# Mutating a nanobody against azurin

The starting design is a 117-residue nanobody that sits against strands and loops of azurin, from the Bacteroidota/Chlorobiota group, mainly through its CDR2 and CDR3 loops.

Target sequence: MLLASCGGGGGESKKDSSKDEGMKIEQKTQEKAEKDVPETVEITIEGDDQMKFNMKKIEVYEGQTVKLTLKHVGKMTKKAMGHNWVLLAKGVDKAAFGAEAAGMENGIENDHIPADRSEDIIAHTKLLGGGEETTIEFEAPEAGGYDFMCSFPGHYASMNGKFIVKKP

Starting nanobody: QVQLVESGGGLVQAGGSLRLSCAASGIIFKSYSVAWYRQDPGKQRALVARIATVGRLSYDDSVKGRFTISRDNAKNTVHLQMNSLKPEDTAVYYCNARNFRIQAEYWGQGTQVTVSS

The predicted pose of the binder on its target:
Amino acid sequence: MLLASCGGGGGESKKDSSKDEGMKIEQKTQEKAEKDVPETVEITIEGDDQMKFNMKKIEVYEGQTVKLTLKHVGKMTKKAMGHNWVLLAKGVDKAAFGAEAAGMENGIENDHIPADRSEDIIAHTKLLGGGEETTIEFEAPEAGGYDFMCSFPGHYASMNGKFIVKKP
Amino acid sequence: QVQLVESGGGLVQAGGSLRLSCAASGIIFKSYSVAWYRQDPGKQRALVARIATVGRLSYDDSVKGRFTISRDNAKNTVHLQMNSLKPEDTAVYYCNARNFRIQAEYWGQGTQVTVSS
């Protein structure tokens, strides 16, 4: 069972450039040059038997549909070297989150995702063993810096990185 | 019960305008990304325009500058203002609402837009 990302509280003050026919776009009401940013971004990240992700930084644009694939490229079992990918909300303490996830009763069965921390999680995968992969979709949150990590016991310290959300 | 109800389609001459509307009920509307898709006979539905939950707007290249998507969270509606219509804009248009957090997706029944020469 996978939980989708949270909704963002973006500003809605869209400039209202009400121009009659747009045949003259000379009003200075809107200047933001819209970047040609794809609606969807596809990202593949790997976790291995050395307790490492193959990247430490992911960059996306606010509101993009993110299609993220996690691959466990190792050979060790889920119980010995499980990997997930967890995107935390802003301000969440990685170490505290990781300690709680590590201490869960029935952690493996619940993907080491604490059910009571749902508001601290923007998106997450299930837990994988070696050779497995999974894909999730979520909407990139409001612009800013976010942490991602693996919440399998003991992994957060070496398996984490930054998820940077830019304005287009 | 969730419903998305489209309106505003019809027949229009090339160069004209239409305004599509979609009224949503049965969901917490502001928590959904909303979009308009089109479907040509024999093809898969294709995205025309979307408003992400955070407010980001996206448009297919073929409609940029001619179509404008907007939403009114107080009225639970999403609109597509279609200007400078061309015969190739002829299609069935569908309203879509999607919440990635709970993996919910809903579609309207579609509204026909026909642009004559």

In CDR2, Arg50 forms a salt bridge with target Glu39, Thr53 hydrogen-bonds to target Glu139, and Arg56 reaches azurin's backbone. In CDR3, Arg98 pairs with target Glu137, and Phe100 lies across azurin's strands. Numbering is sequential along each chain and follows no antibody scheme, and all mutations are in the nanobody. Every structure and outcome here is computed, and none has been confirmed by experiment.

## Trial 1

Q: Is R50M deleterious to binding of the target?

A: Yes, it is predicted to be strongly deleterious. Arg50 rests against target Glu39 and pairs with its charge. Methionine is long but neutral, and the variant has no reliable pose, plausibly because the salt bridge is lost.

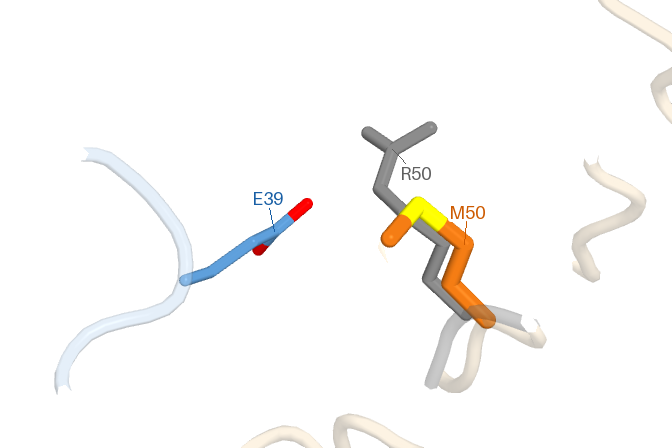
R50M beside target Glu39, with the old side chain gray, the new one orange and target residues blue. In every panel, a dashed line is a polar contact in that particular model; the text goes by what most predictions agree on, which may be fewer bonds.

## Trial 2

Q: Does the R56G variant bind less or more avidly than the running best?

A: Far less avidly, by prediction. Arg56 hydrogen-bonds to the backbone of target Val37 and Glu62 and lies against target Val37 and Gly63. Glycine removes the side chain and may also loosen CDR2; no dependable placement emerges.

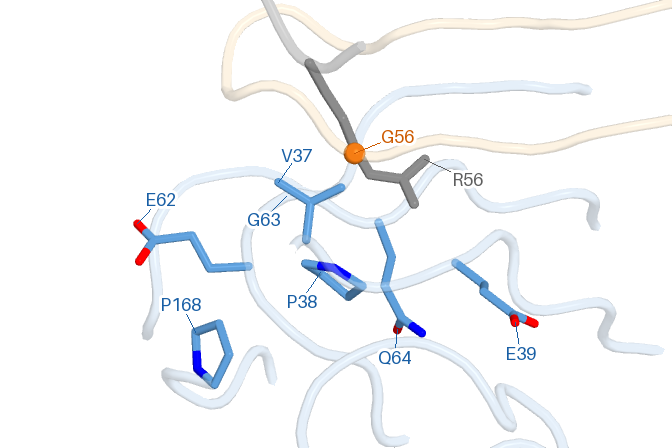
R56G near target Val37, Glu62 and Gly63.

## Trial 3

Q: How does binding shift, if at all, with R98Y?

A: Predicted binding shifts sharply downward. Neutral tyrosine cannot reproduce Arg98's salt bridge to target Glu137, a likely reason, although the variant's own contacts are too uncertain to read.

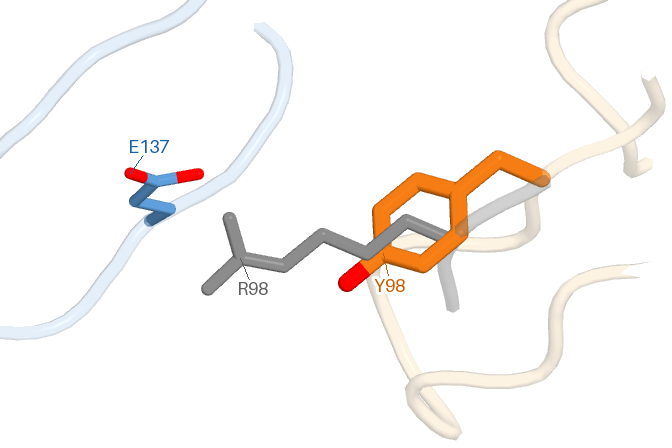
R98Y beside target Glu137.

## Trial 4

Q: Consider R56M. Does it raise, lower or preserve binding?

A: It greatly lowers modelled binding and leaves the pose in doubt. Unlike glycine, methionine keeps much of Arg56's reach, but it cannot donate hydrogen bonds to azurin's backbone. Length alone appears insufficient.

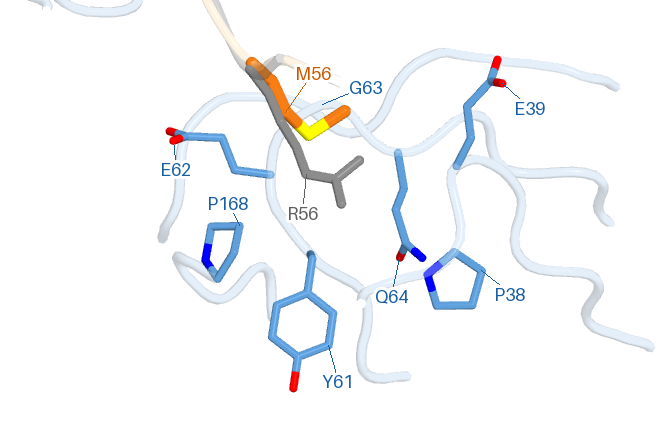
R56M laid onto the earlier design's pose, near target Glu62, Gly63 and Pro168.

## Trial 5

Q: What happens to binding in the S58Y variant?

A: It is predicted to go up. Ser58 in CDR2 lies against target Glu39, and Tyr58 keeps that partner as the pose shifts. The ring may cover more of the glutamate's side chain, though the contacts alone do not explain the gain. S58Y is carried forward in the running best.

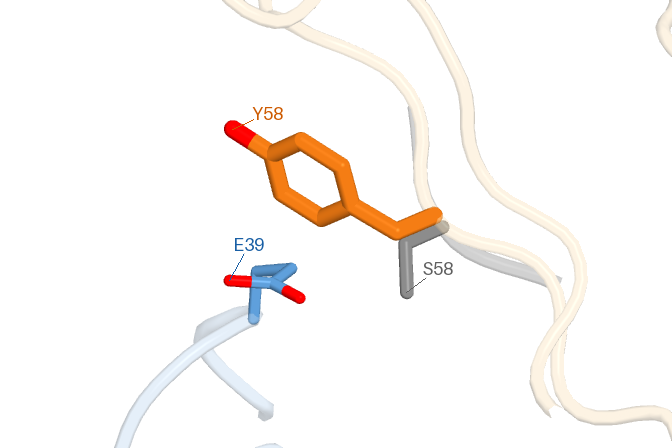
S58Y beside target Glu39.

## Trial 6

Q: Is A52R deleterious to binding?

A: Yes, severely so in the prediction. Ala52 in CDR2 nestles against target Gly63 and Glu139. Arginine could in principle pair with that glutamate, yet no convincing complex forms, which suggests too little room.

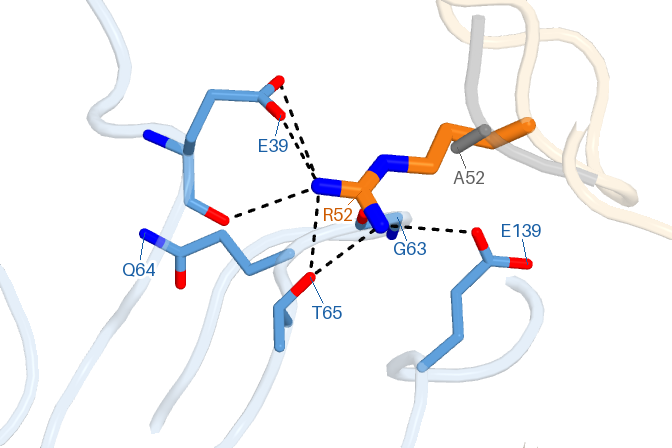
A52R near target Gly63, Thr65 and Glu139.

## Trial 7

Q: Does the R101F variant bind less or more avidly than the running best?

A: Less avidly, as modelled. Arg101 in CDR3 hydrogen-bonds to the backbone of target Ser118, Ile121 and Ile122, whereas Phe101 only leans on target Ser118. Nanobody Asp61 also comes close to target Asp36. Both the lost bonds and repulsion between these acids may contribute.

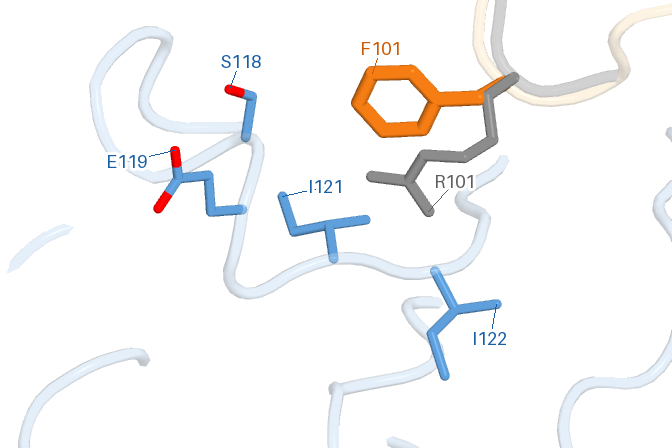
R101F near target Ser118, Ile121 and Ile122.

## Trial 8

Q: How does binding shift, if at all, with A52N?

A: Computed binding shifts steeply downward, with no trustworthy pose. Asparagine is much smaller than arginine, but its polar amide may still be too bulky where Ala52 meets target Gly63 and Glu139.

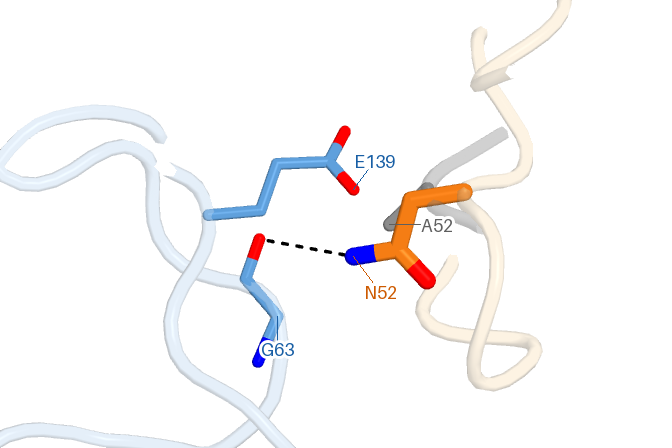
A52N beside target Gly63 and Glu139.

## Trial 9

Q: Consider R50N. Does it raise, lower or preserve binding?

A: It lowers predicted binding greatly, and the placement becomes uncertain. Asparagine can hydrogen-bond but lacks the reach and charge that Arg50 offers target Glu39. Together with R50M, this points to the salt bridge.

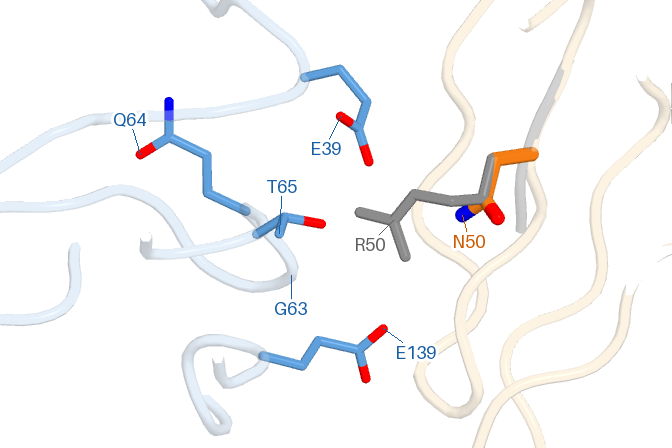
R50N laid onto the earlier design's pose, near target Glu39, Gly63 and Thr65.

## Trial 10

Q: What happens to binding with R56M now that Tyr58 is present?

A: It is again expected to go far down. Here Arg56 hydrogen-bonds to the backbone of target Val37 and touches target Val37, Glu62, Gly63 and Pro168. Methionine gives no settled pose, so Tyr58 apparently cannot compensate for losing arginine's charged tip.

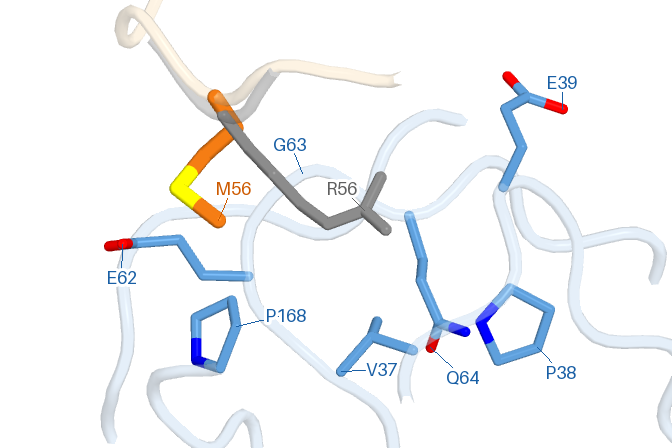
R56M laid onto the earlier design's pose, near target Val37, Glu62, Gly63 and Pro168.

## Trial 11

Q: Is Q103K deleterious to binding?

A: No, it is predicted to be about neutral. Gln103 in CDR3 only grazes target Glu137, and Lys103 makes no consistent contact with azurin. A positive charge seems to add little without a partner. The mutation is not kept.

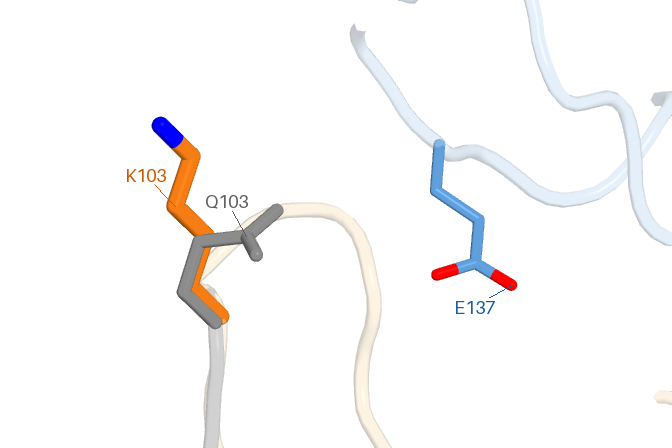
Q103K near target Glu137.

## Trial 12

Q: Does the F100L variant bind less or more avidly than the running best?

A: More avidly, by prediction. Phe100 covers target Thr65, Glu137, Phe138 and Glu139, while Leu100 touches only target Glu137 and Phe138. The pose shifts, and Arg98 trades target Glu137 for a salt bridge with target Glu39 and a hydrogen bond to target Thr65. Arg50 keeps its salt bridge but loses its packing against target Glu39, and Ala52 leaves target Glu139.

The smaller hydrophobic side chain may let the nanobody settle where Arg98 is better used. F100L joins S58Y in the running best.

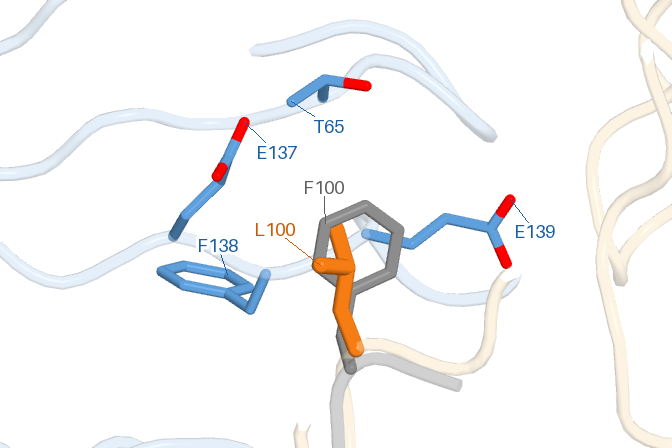
F100L near target Thr65, Glu137, Phe138 and Glu139.

## Trial 13

Q: How does binding shift, if at all, with L100Y?

A: Modelled binding shifts downward. Tyr100 adds target Glu139 to leucine's contacts, and the pose moves again. Nanobody Ser33 gains a hydrogen bond to target Glu139, and Arg50 bonds to target Thr65 and the backbone of target Gly63. However, Arg98 loses target Glu39 and Thr65, which may outweigh those gains.

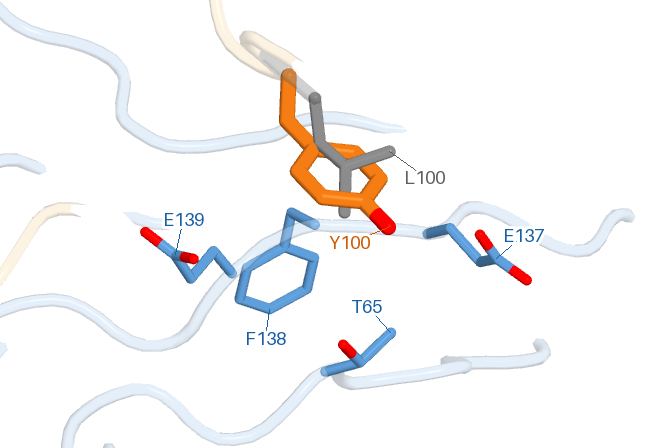
L100Y near target Thr65, Glu137, Phe138 and Glu139.

## Trial 14

Q: Consider A52L. Does it raise, lower or preserve binding?

A: It sharply lowers computed binding, leaving no credible pose. Ala52 now touches just target Gly63, whose lack of a side chain allows a close approach. Leucine is nonpolar like alanine, so size is the likelier problem.

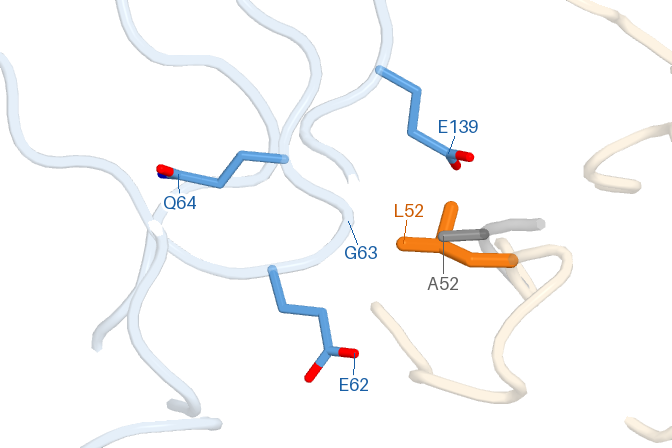
A52L laid onto the earlier design's pose, near target Glu62, Gly63 and Glu139.

## Trial 15

Q: What happens to binding in the A52I variant?

A: It is predicted to fall steeply, and the complex is poorly defined. Isoleucine branches right beside the backbone and probably crowds target Gly63 where alanine's methyl group fits.

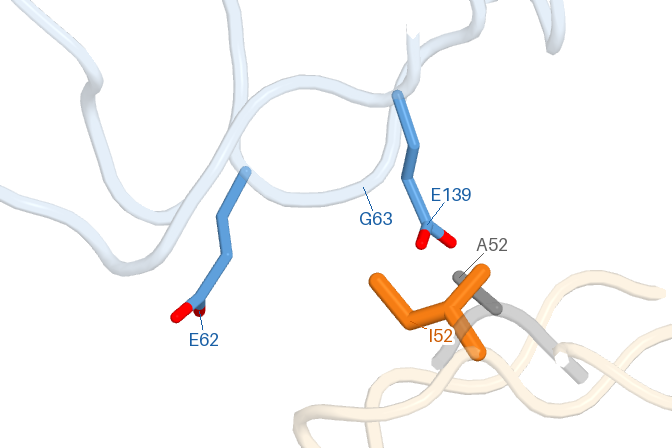
A52I near target Glu62, Gly63 and Glu139.

## Trial 16

Q: Is R98Y deleterious with Tyr58 and Leu100 in place?

A: Yes, strongly, according to the prediction, which finds no firm placement. Arg98 now engages target Glu39 and Thr65. Tyrosine fares badly whichever glutamate the arginine starts with, suggesting that a flexible, positive side chain matters here.

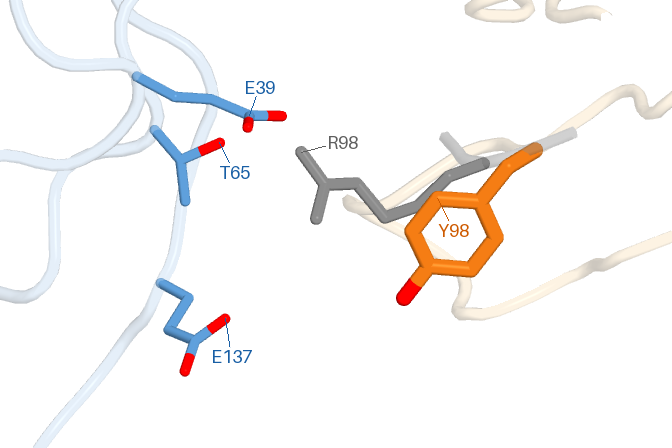
R98Y near target Glu39, Thr65 and Glu137.

## Trial 17

Q: How does binding shift, if at all, with A52R in the current running best?

A: Predicted binding shifts far downward, again without a reliable pose. Although Ala52 no longer touches target Glu139, the space against target Gly63 apparently remains too tight for arginine.

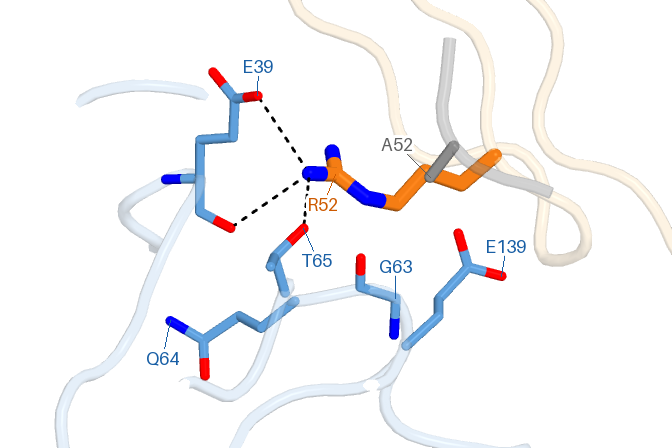
A52R near target Glu39, Gly63 and Glu139.

## Trial 18

Q: Consider T53N. Does it raise, lower or preserve binding?

A: It greatly lowers expected binding. Thr53 hydrogen-bonds to target Glu139 through both backbone and side chain. Asn53 retains only the backbone bond, and the pose shifts. Its longer amide probably cannot match the geometry of threonine's hydroxyl.

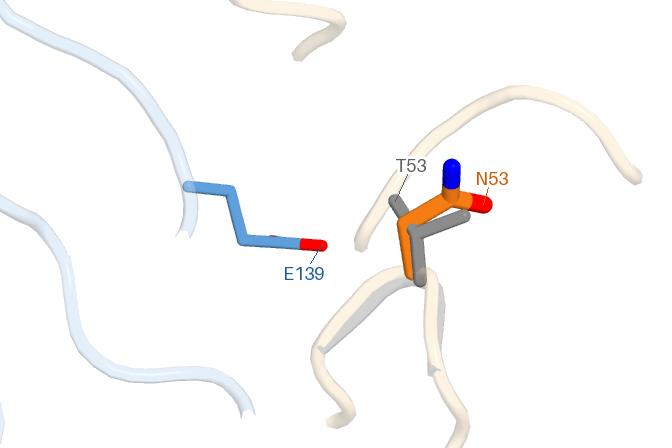
T53N beside target Glu139.

## What azurin wants from a binder

The best design overall carries S58Y and F100L. It is predicted to bind far better than the start, with a confidently modelled interface.

Final nanobody: QVQLVESGGGLVQAGGSLRLSCAASGIIFKSYSVAWYRQDPGKQRALVARIATVGRLYYDDSVKGRFTISRDNAKNTVHLQMNSLKPEDTAVYYCNARNLRIQAEYWGQGTQVTVSS

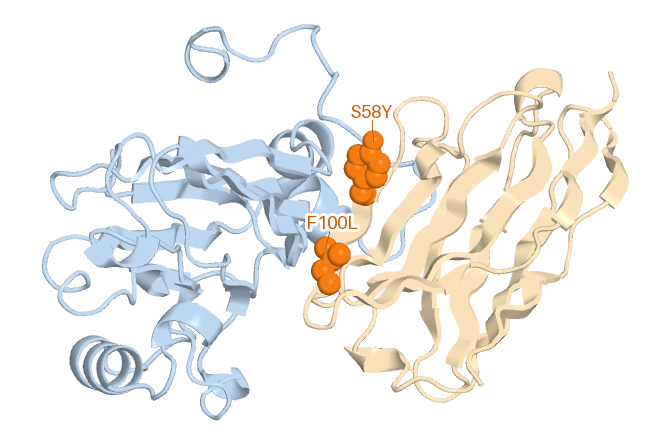
The whole final complex, with azurin pale blue, the nanobody pale orange and the S58Y and F100L side chains as orange spheres.

The predictions favor arginines with definite partners on this acidic surface. Arg50 and Arg98 pair with target Glu39, Arg56 lies against target Val37, Gly63 and Pro168, and Arg101 bonds to the backbone of target Ser118 and Ile121.

They also favor a close match in size: small Ala52 against target Gly63, Thr53's hydroxyl at target Glu139, and Tyr58's ring on target Glu39. At nanobody position 100, against target Glu137 and Phe138, leucine is preferred to either aromatic residue tried.

The changes they disfavor are neutral replacements for those arginines, side chains larger than alanine at position 52, and asparagine at position 53. Added positive charge is no guarantee of better predicted binding, since it seems to need both room and a partner.